A phenylalanine on a helix of the target, a bacterial Roadblock/LAMTOR2 domain-containing protein, was the landmark of this site: several side chains of the starting 83-residue minibinder gathered around it. The site also took in the adjoining loop and a strand.

Target sequence: MVNETKSGAEILLGILNQMNQDANFPMSVLTDKEGLPIASAFSNGADPEKQSAVVAFLQKTAVQVSKQLGMDEIDEISFSYVDGQHLICRPFNIDSNRLILAIIVADREQSYRRITNRALAEIRNIWN

Starting binder: NNAPGVSANAVAVVLFLLSIELARIGYDERLIERVLDRIEEENRDDEDVRKAVRFMKRNPDTVKKILPELVEEMAEFLRRYGN

Modelled complex:
Amino acid sequence: MVNETKSGAEILLGILNQMNQDANFPMSVLTDKEGLPIASAFSNGADPEKQSAVVAFLQKTAVQVSKQLGMDEIDEISFSYVDGQHLICRPFNIDSNRLILAIIVADREQSYRRITNRALAEIRNIWN
Amino acid sequence: NNAPGVSANAVAVVLFLLSIELARIGYDERLIERVLDRIEEENRDDEDVRKAVRFMKRNPDTVKKILPELVEEMAEFLRRYGN
Repeated sequence: MVNETKSGAEILLGILNQMNQDANFPMSVLTDKEGLPIASAFSNGADPEKQSAVVAFLQKTAVQVSKQLGMDEIDEISFSYVDGQHLICRPFNIDSNRLILAIIVADREQSYRRITNRALAEIRNIWN
Repeated sequence: NNAPGVSANAVAVVLFLLSIELARIGYDERLIERVLDRIEEENRDDEDVRKAVRFMKRNPDTVKKILPELVEEMAEFLRRYGN
């Protein structure tokens, strides 16, 4: 149960922080389709606006792949950095809104889907 | 226009990389295949990337249709956040 005085952004940050703590993710961000960060949780001094813009661009690219190149809708995009970290983008819908949950996974073999599914369910509960 | 055996994730990644390079050097549709060749060479150990590059070469008109807007947006991103 959240505090009555907490804003939606504060509740979302709590969800992201809990997910990061449980799974040891160094970064997570929730964005809309235009790259506006709705909430972000970082363990270091990374630039959340830059990361959100990368996520939004990847999502726009995924939409063009599905829509214009006739491929199946993409439910997840993964991008590997040279340092071995992976950016995972999971787009999802709440009502008529397209949002994107993005995480960095430090270990390429780490499972992330169950933990992120739980976070997505908690986010959906905010919209009722 | 499904592509059996071609990863949609890999196509999206290749489009992203293509948009970056064309934003850096200037959009010219005559350069698309050369940049795709470079992407394939730089990722030659990744079969999904190789298949995605081949798929995009088979669909040049569609790629030319969607790239200009993506490249323009990538150029704005690079101007704001770095080169």

All structures and outcomes here were computed, and no affinity was measured. Binder helices 1 and 4 met at that phenylalanine, target F57, while helix 3 touched target L69 and M71. Each mutation was made in the binder, on the running best, and compared with it.

## Mutant 1: M74→Y

Binder M74, in helix 4, lay against target F57. In the prediction, M74→Y appeared inconsequential for binding. The tyrosine still touched F57, but binder S19 and L70 no longer did, so any benefit from the ring may have been offset. The starting design remained the running best.

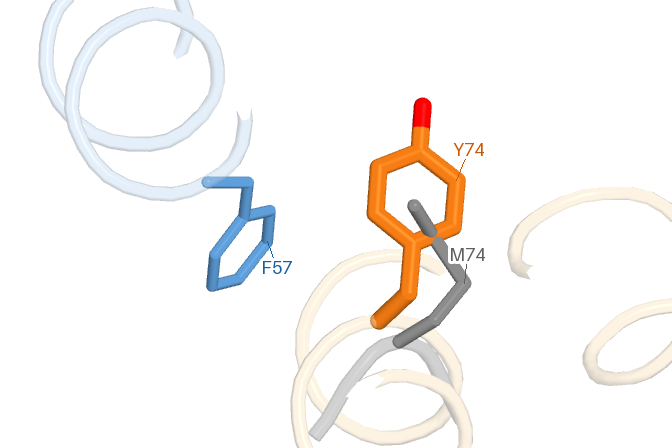
M74→Y beside target F57, with the old side chain in gray, the new one in orange and target residues in blue. Here and below, any dashes link polar atoms that lie close in one sampled model; the text counts only contacts that most of the models share.

## Mutant 2: V11→W

Binder V11, in helix 1, nestled against target V65 and M71. With V11→W, the binder was predicted to hold the target far more loosely. No reliable bound arrangement emerged, probably because the indole was too large for a space that fitted valine.

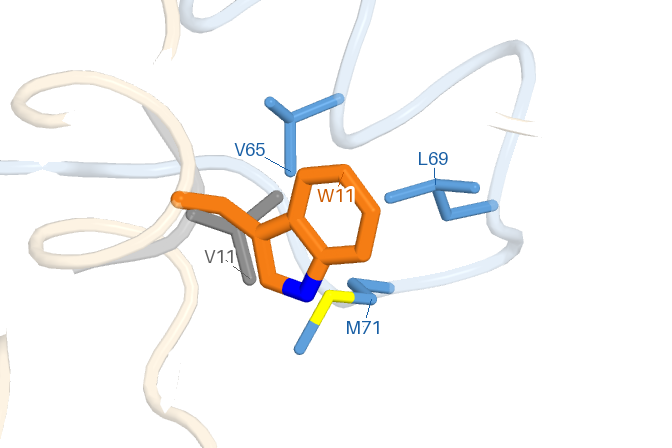
V11→W with target V65, L69 and M71.

## Mutant 3: A8→P

Near the start of helix 1, binder A8 touched M71 and I74 in the target loop. The A8→P mutant was expected to bind more tightly than the running best, and replaced it. Proline kept the same two partners. Its compact ring may have fitted them more snugly while stiffening the first turn, where a helix readily accepts proline.

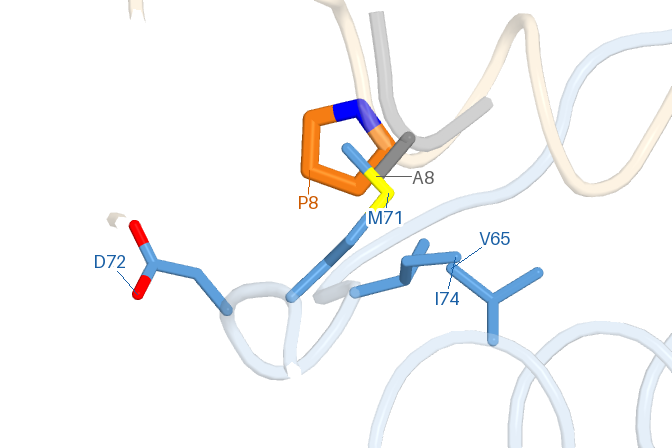
A8→P with target V65, M71, D72 and I74.

## Mutant 4: P8→I

Isoleucine next replaced binder P8, which rested on target M71 and I74. The modelled affinity of P8→I was far lower than that of the running best. The binder could not be placed with confidence, suggesting that a larger, branched side chain did not fit here, however hydrophobic.

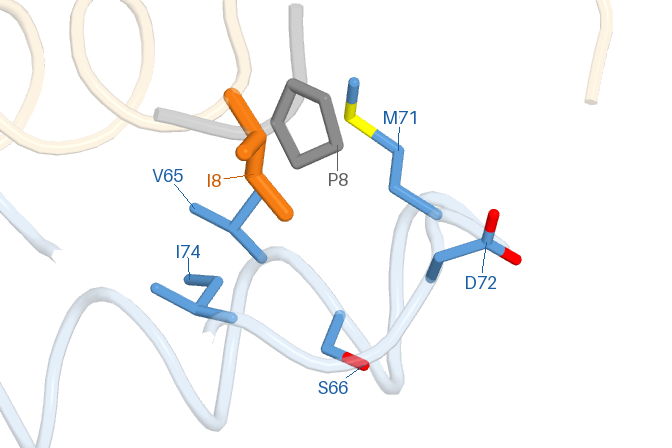
P8→I near target V65, M71 and I74.

## Mutant 5: K65→L

Binder K65, in helix 4, only grazed target Q68. Taken alone, K65→L was predicted to give looser binding than the running best. Leucine likewise just brushed Q68, while binder L70 lost a contact with target T61. The cost may have been indirect, as the local contacts did not explain it.

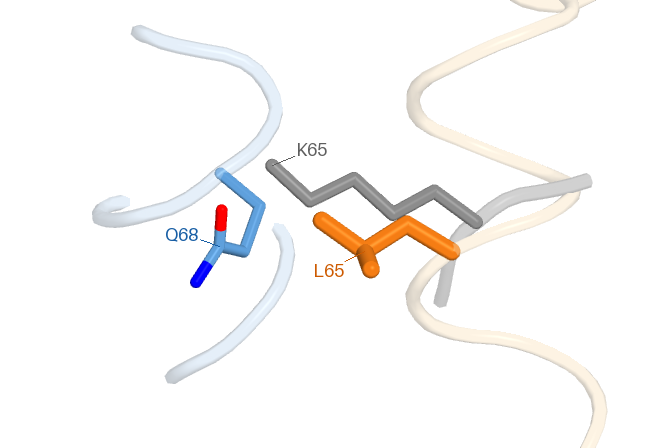
K65→L beside target Q68.

## Mutant 6: L17→I

Binder L17, in helix 1, leaned on F79 of the target strand. On its own, L17→I appeared neutral for computed binding. Isoleucine made no lasting target contact, which suggested that this particular contact with F79 contributed little. Leucine was retained.

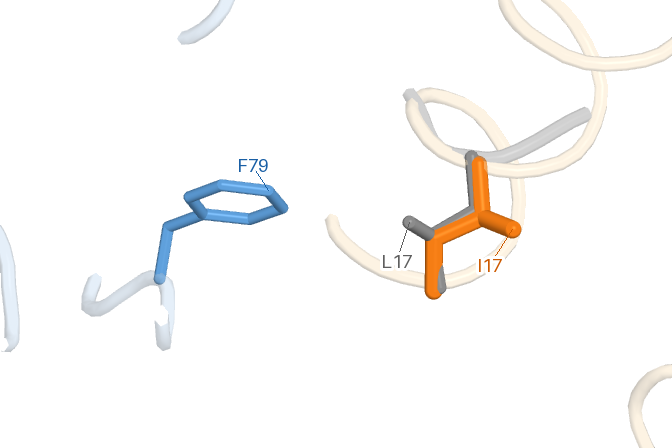
L17→I beside target F79.

## Mutant 7: P8→R

Binder P8, against target M71 and I74, was exchanged for arginine. P8→R appeared severely detrimental to predicted binding. No dependable complex was obtained. A long, charged side chain was probably hard to accommodate against two nonpolar partners.

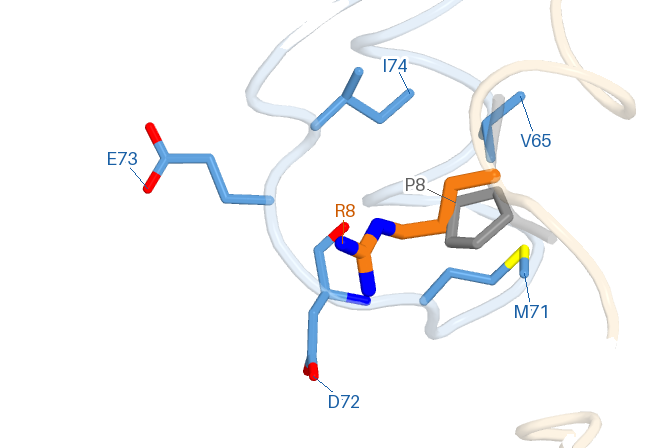
P8→R with target V65, M71, D72, E73 and I74.

## Mutant 8: N43→R

N43 sat in a binder loop and had no consistent partner on the target. With N43→R, the binder was modelled as binding more tightly. Arginine formed a hydrogen bond to the backbone of target S80, its length presumably spanning a gap that asparagine could not. The running best now carried A8→P/N43→R.

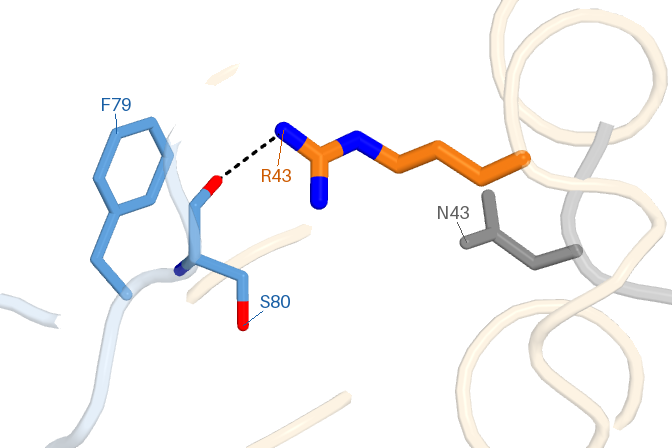
N43→R with target F79 and S80.

## Mutant 9: R43→Q

Binder R43, hydrogen-bonded to the backbone of target S80, was changed to glutamine. The R43→Q mutant was expected to bind less tightly than the running best. The hydrogen bond disappeared and nothing replaced it. Glutamine can donate such bonds but, like asparagine, probably lacked the reach or the charge to hold this one.

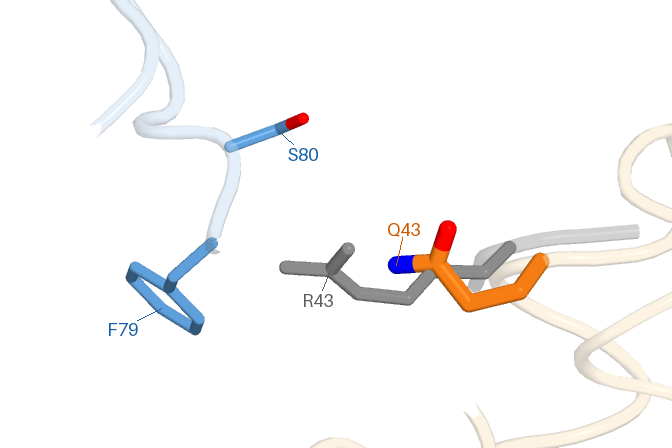
R43→Q with target F79 and S80.

## Mutant 10: P8→V

Valine took the place of binder P8 beside target M71 and I74. The computed affinity of P8→V was much lower than that of the running best. Both contacts survived, but binder A12 lost its packing and its backbone hydrogen bond with target T61. Valine, like isoleucine, branches close to the backbone, and may have nudged helix 1 out of position.

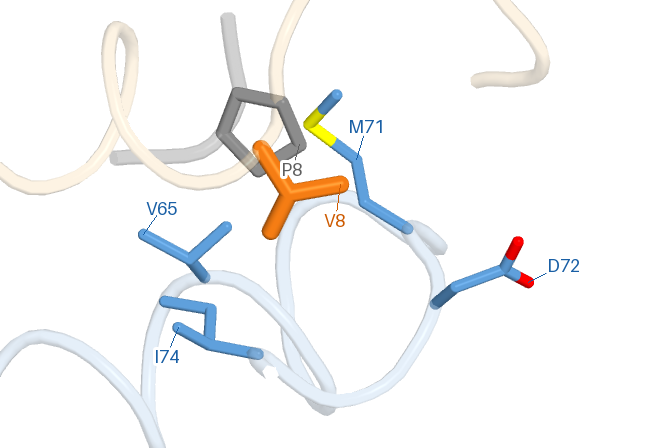
P8→V with target V65, M71, D72 and I74.

## Mutant 11: I66→E

Binder I66, in helix 4, rested against target Q68. Taken alone, the I66→E mutant was predicted to bind far less tightly than the running best. Its placement on the target was uncertain. Glutamate likely brought a charge into a partly buried position, where shedding water is costly.

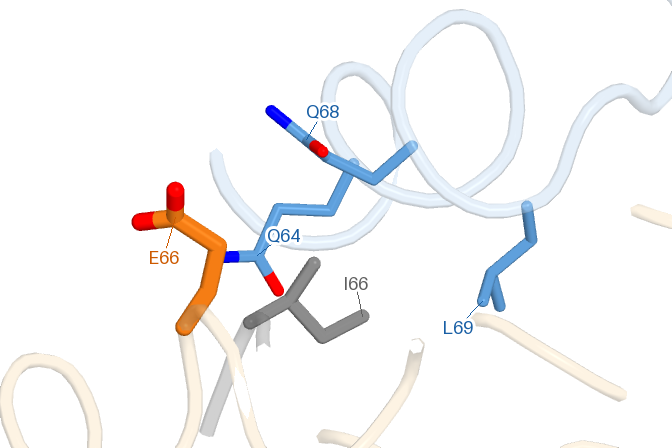
I66→E with target Q64, Q68 and L69.

## Mutant 12: L70→A

Binder L70, in helix 4, spanned target F57, K60 and T61. By itself, L70→A appeared to disfavor binding in the model. Alanine scarcely reached F57, and binder A12 lost its hydrogen bond to target T61. A new contact between binder N59 and target L69 apparently could not make up for the missing hydrophobic bulk.

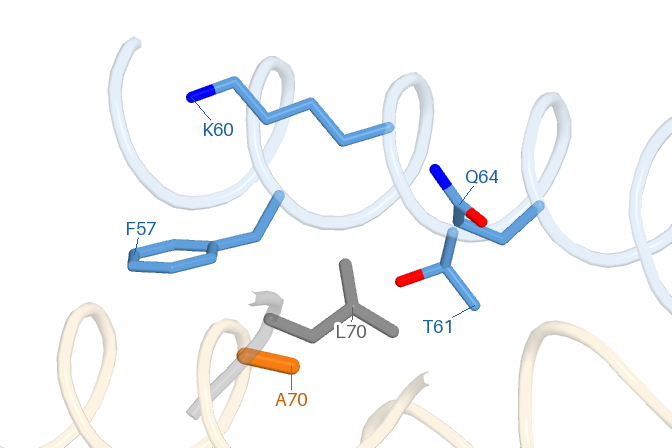
L70→A with target F57, K60, T61 and Q64.

## Mutant 13: F55→Q

From helix 3, binder F55 covered target L69 and M71. F55→Q appeared highly detrimental to predicted binding. Glutamine found no stable partner on the target, although binder I66 now touched L69. The polar amide was probably a poor substitute for an aromatic ring over this greasy patch.

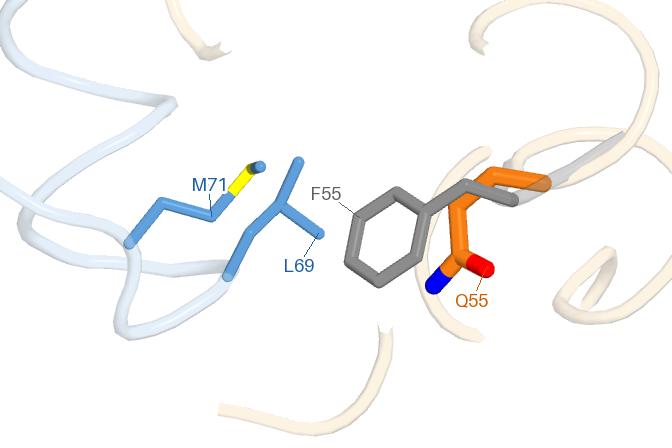
F55→Q with target L69 and M71.

## Mutant 14: P8→S

Binder P8, still in contact with target M71 and I74, became serine. With P8→S, the binder was predicted to hold the target more loosely. Serine kept both contacts and added a hydrogen bond to the backbone of target D72. Being small may have spared it the larger penalties of valine, isoleucine and arginine, but it lacked the rigid, nonpolar ring of proline.

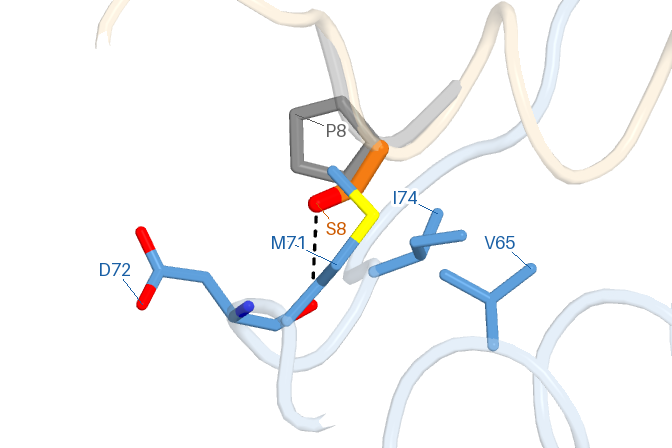
P8→S with target V65, M71, D72 and I74.

## Mutant 15: F77→I

In the running best, binder F77 of helix 4 touched target A53. The F77→I mutant was expected to bind more tightly. Isoleucine kept A53 and also met target F57, so the smaller aliphatic side chain may have fitted better beside that ring. The running best became A8→P/N43→R/F77→I.

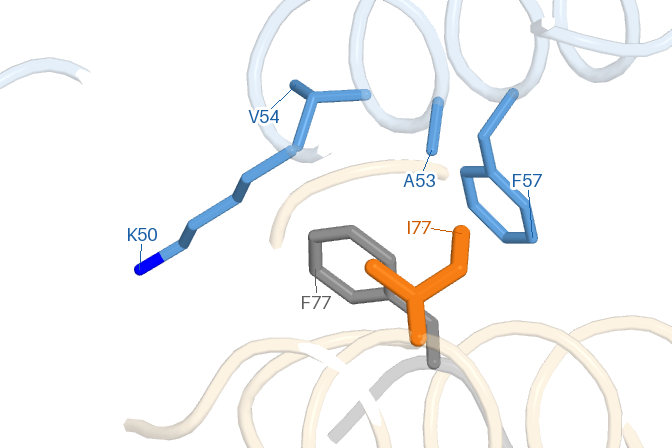
F77→I with target K50, A53, V54 and F57.

## Mutant 16: I66→L

Binder I66, lying against target Q68, was swapped for its isomer. The predicted affinity of I66→L seemed about the same as that of the running best. Leucine touched target L69 as well as Q68. Set beside the glutamate result, this suggested that nonpolar character mattered more here than exact shape. Isoleucine was retained.

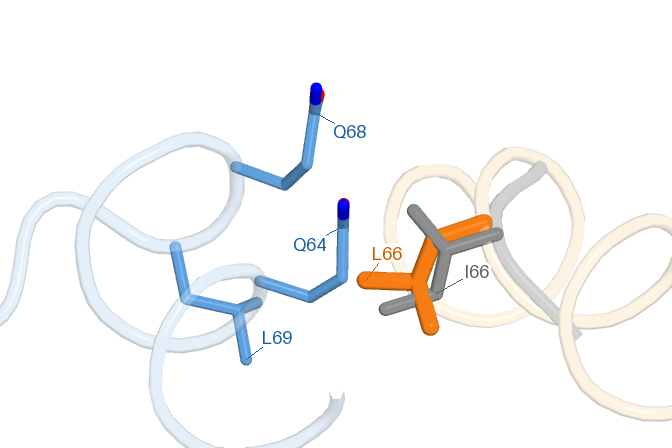
I66→L with target Q64, Q68 and L69.

## The overall best and what the target favored

The overall best was A8→P/N43→R/F77→I. It was predicted to bind far better than the starting design, through a confidently modelled interface.

Final binder: NNAPGVSPNAVAVVLFLLSIELARIGYDERLIERVLDRIEEERRDDEDVRKAVRFMKRNPDTVKKILPELVEEMAEILRRYGN

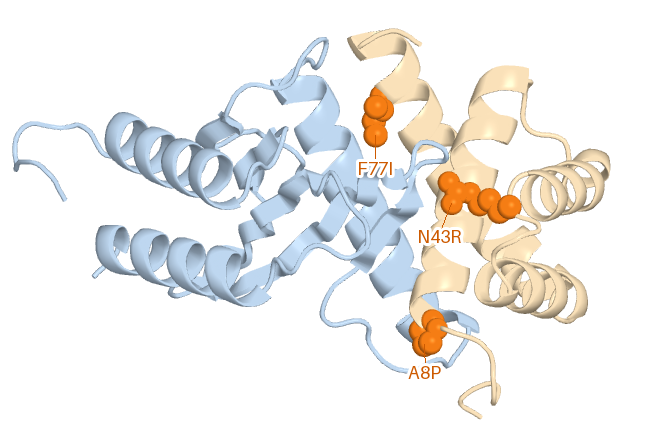
The whole final complex, with the target in pale blue, the binder in pale orange and the side chains that differ from the start as orange spheres.

The predictions favored a closely fitted, mostly nonpolar surface. Around target M71, they preferred proline at binder position 8, a compact valine at 11 and phenylalanine at 55. Along the target helix, they favored aliphatic side chains on the binder: isoleucine or leucine at 66, leucine at 70 and isoleucine at 77, the last two against target F57. At the target strand, they preferred arginine at binder position 43, which reached the backbone of target S80.

Binder positions 17 and 74 each tolerated the one alternative tried. Binder F16 lay against target F57, L58 and F79, binder N9 hydrogen-bonded to the backbone of target S78, and binder E73 formed a salt bridge with target K60, but none of these three was varied.

In the binder, the predictions argued against branched or long side chains at 8 and, less strongly, serine there. They also disfavored a bulky ring at 11, shorter amides at 43, a polar replacement at 55, leucine in place of lysine at 65, a negative charge at 66 and truncation at 70.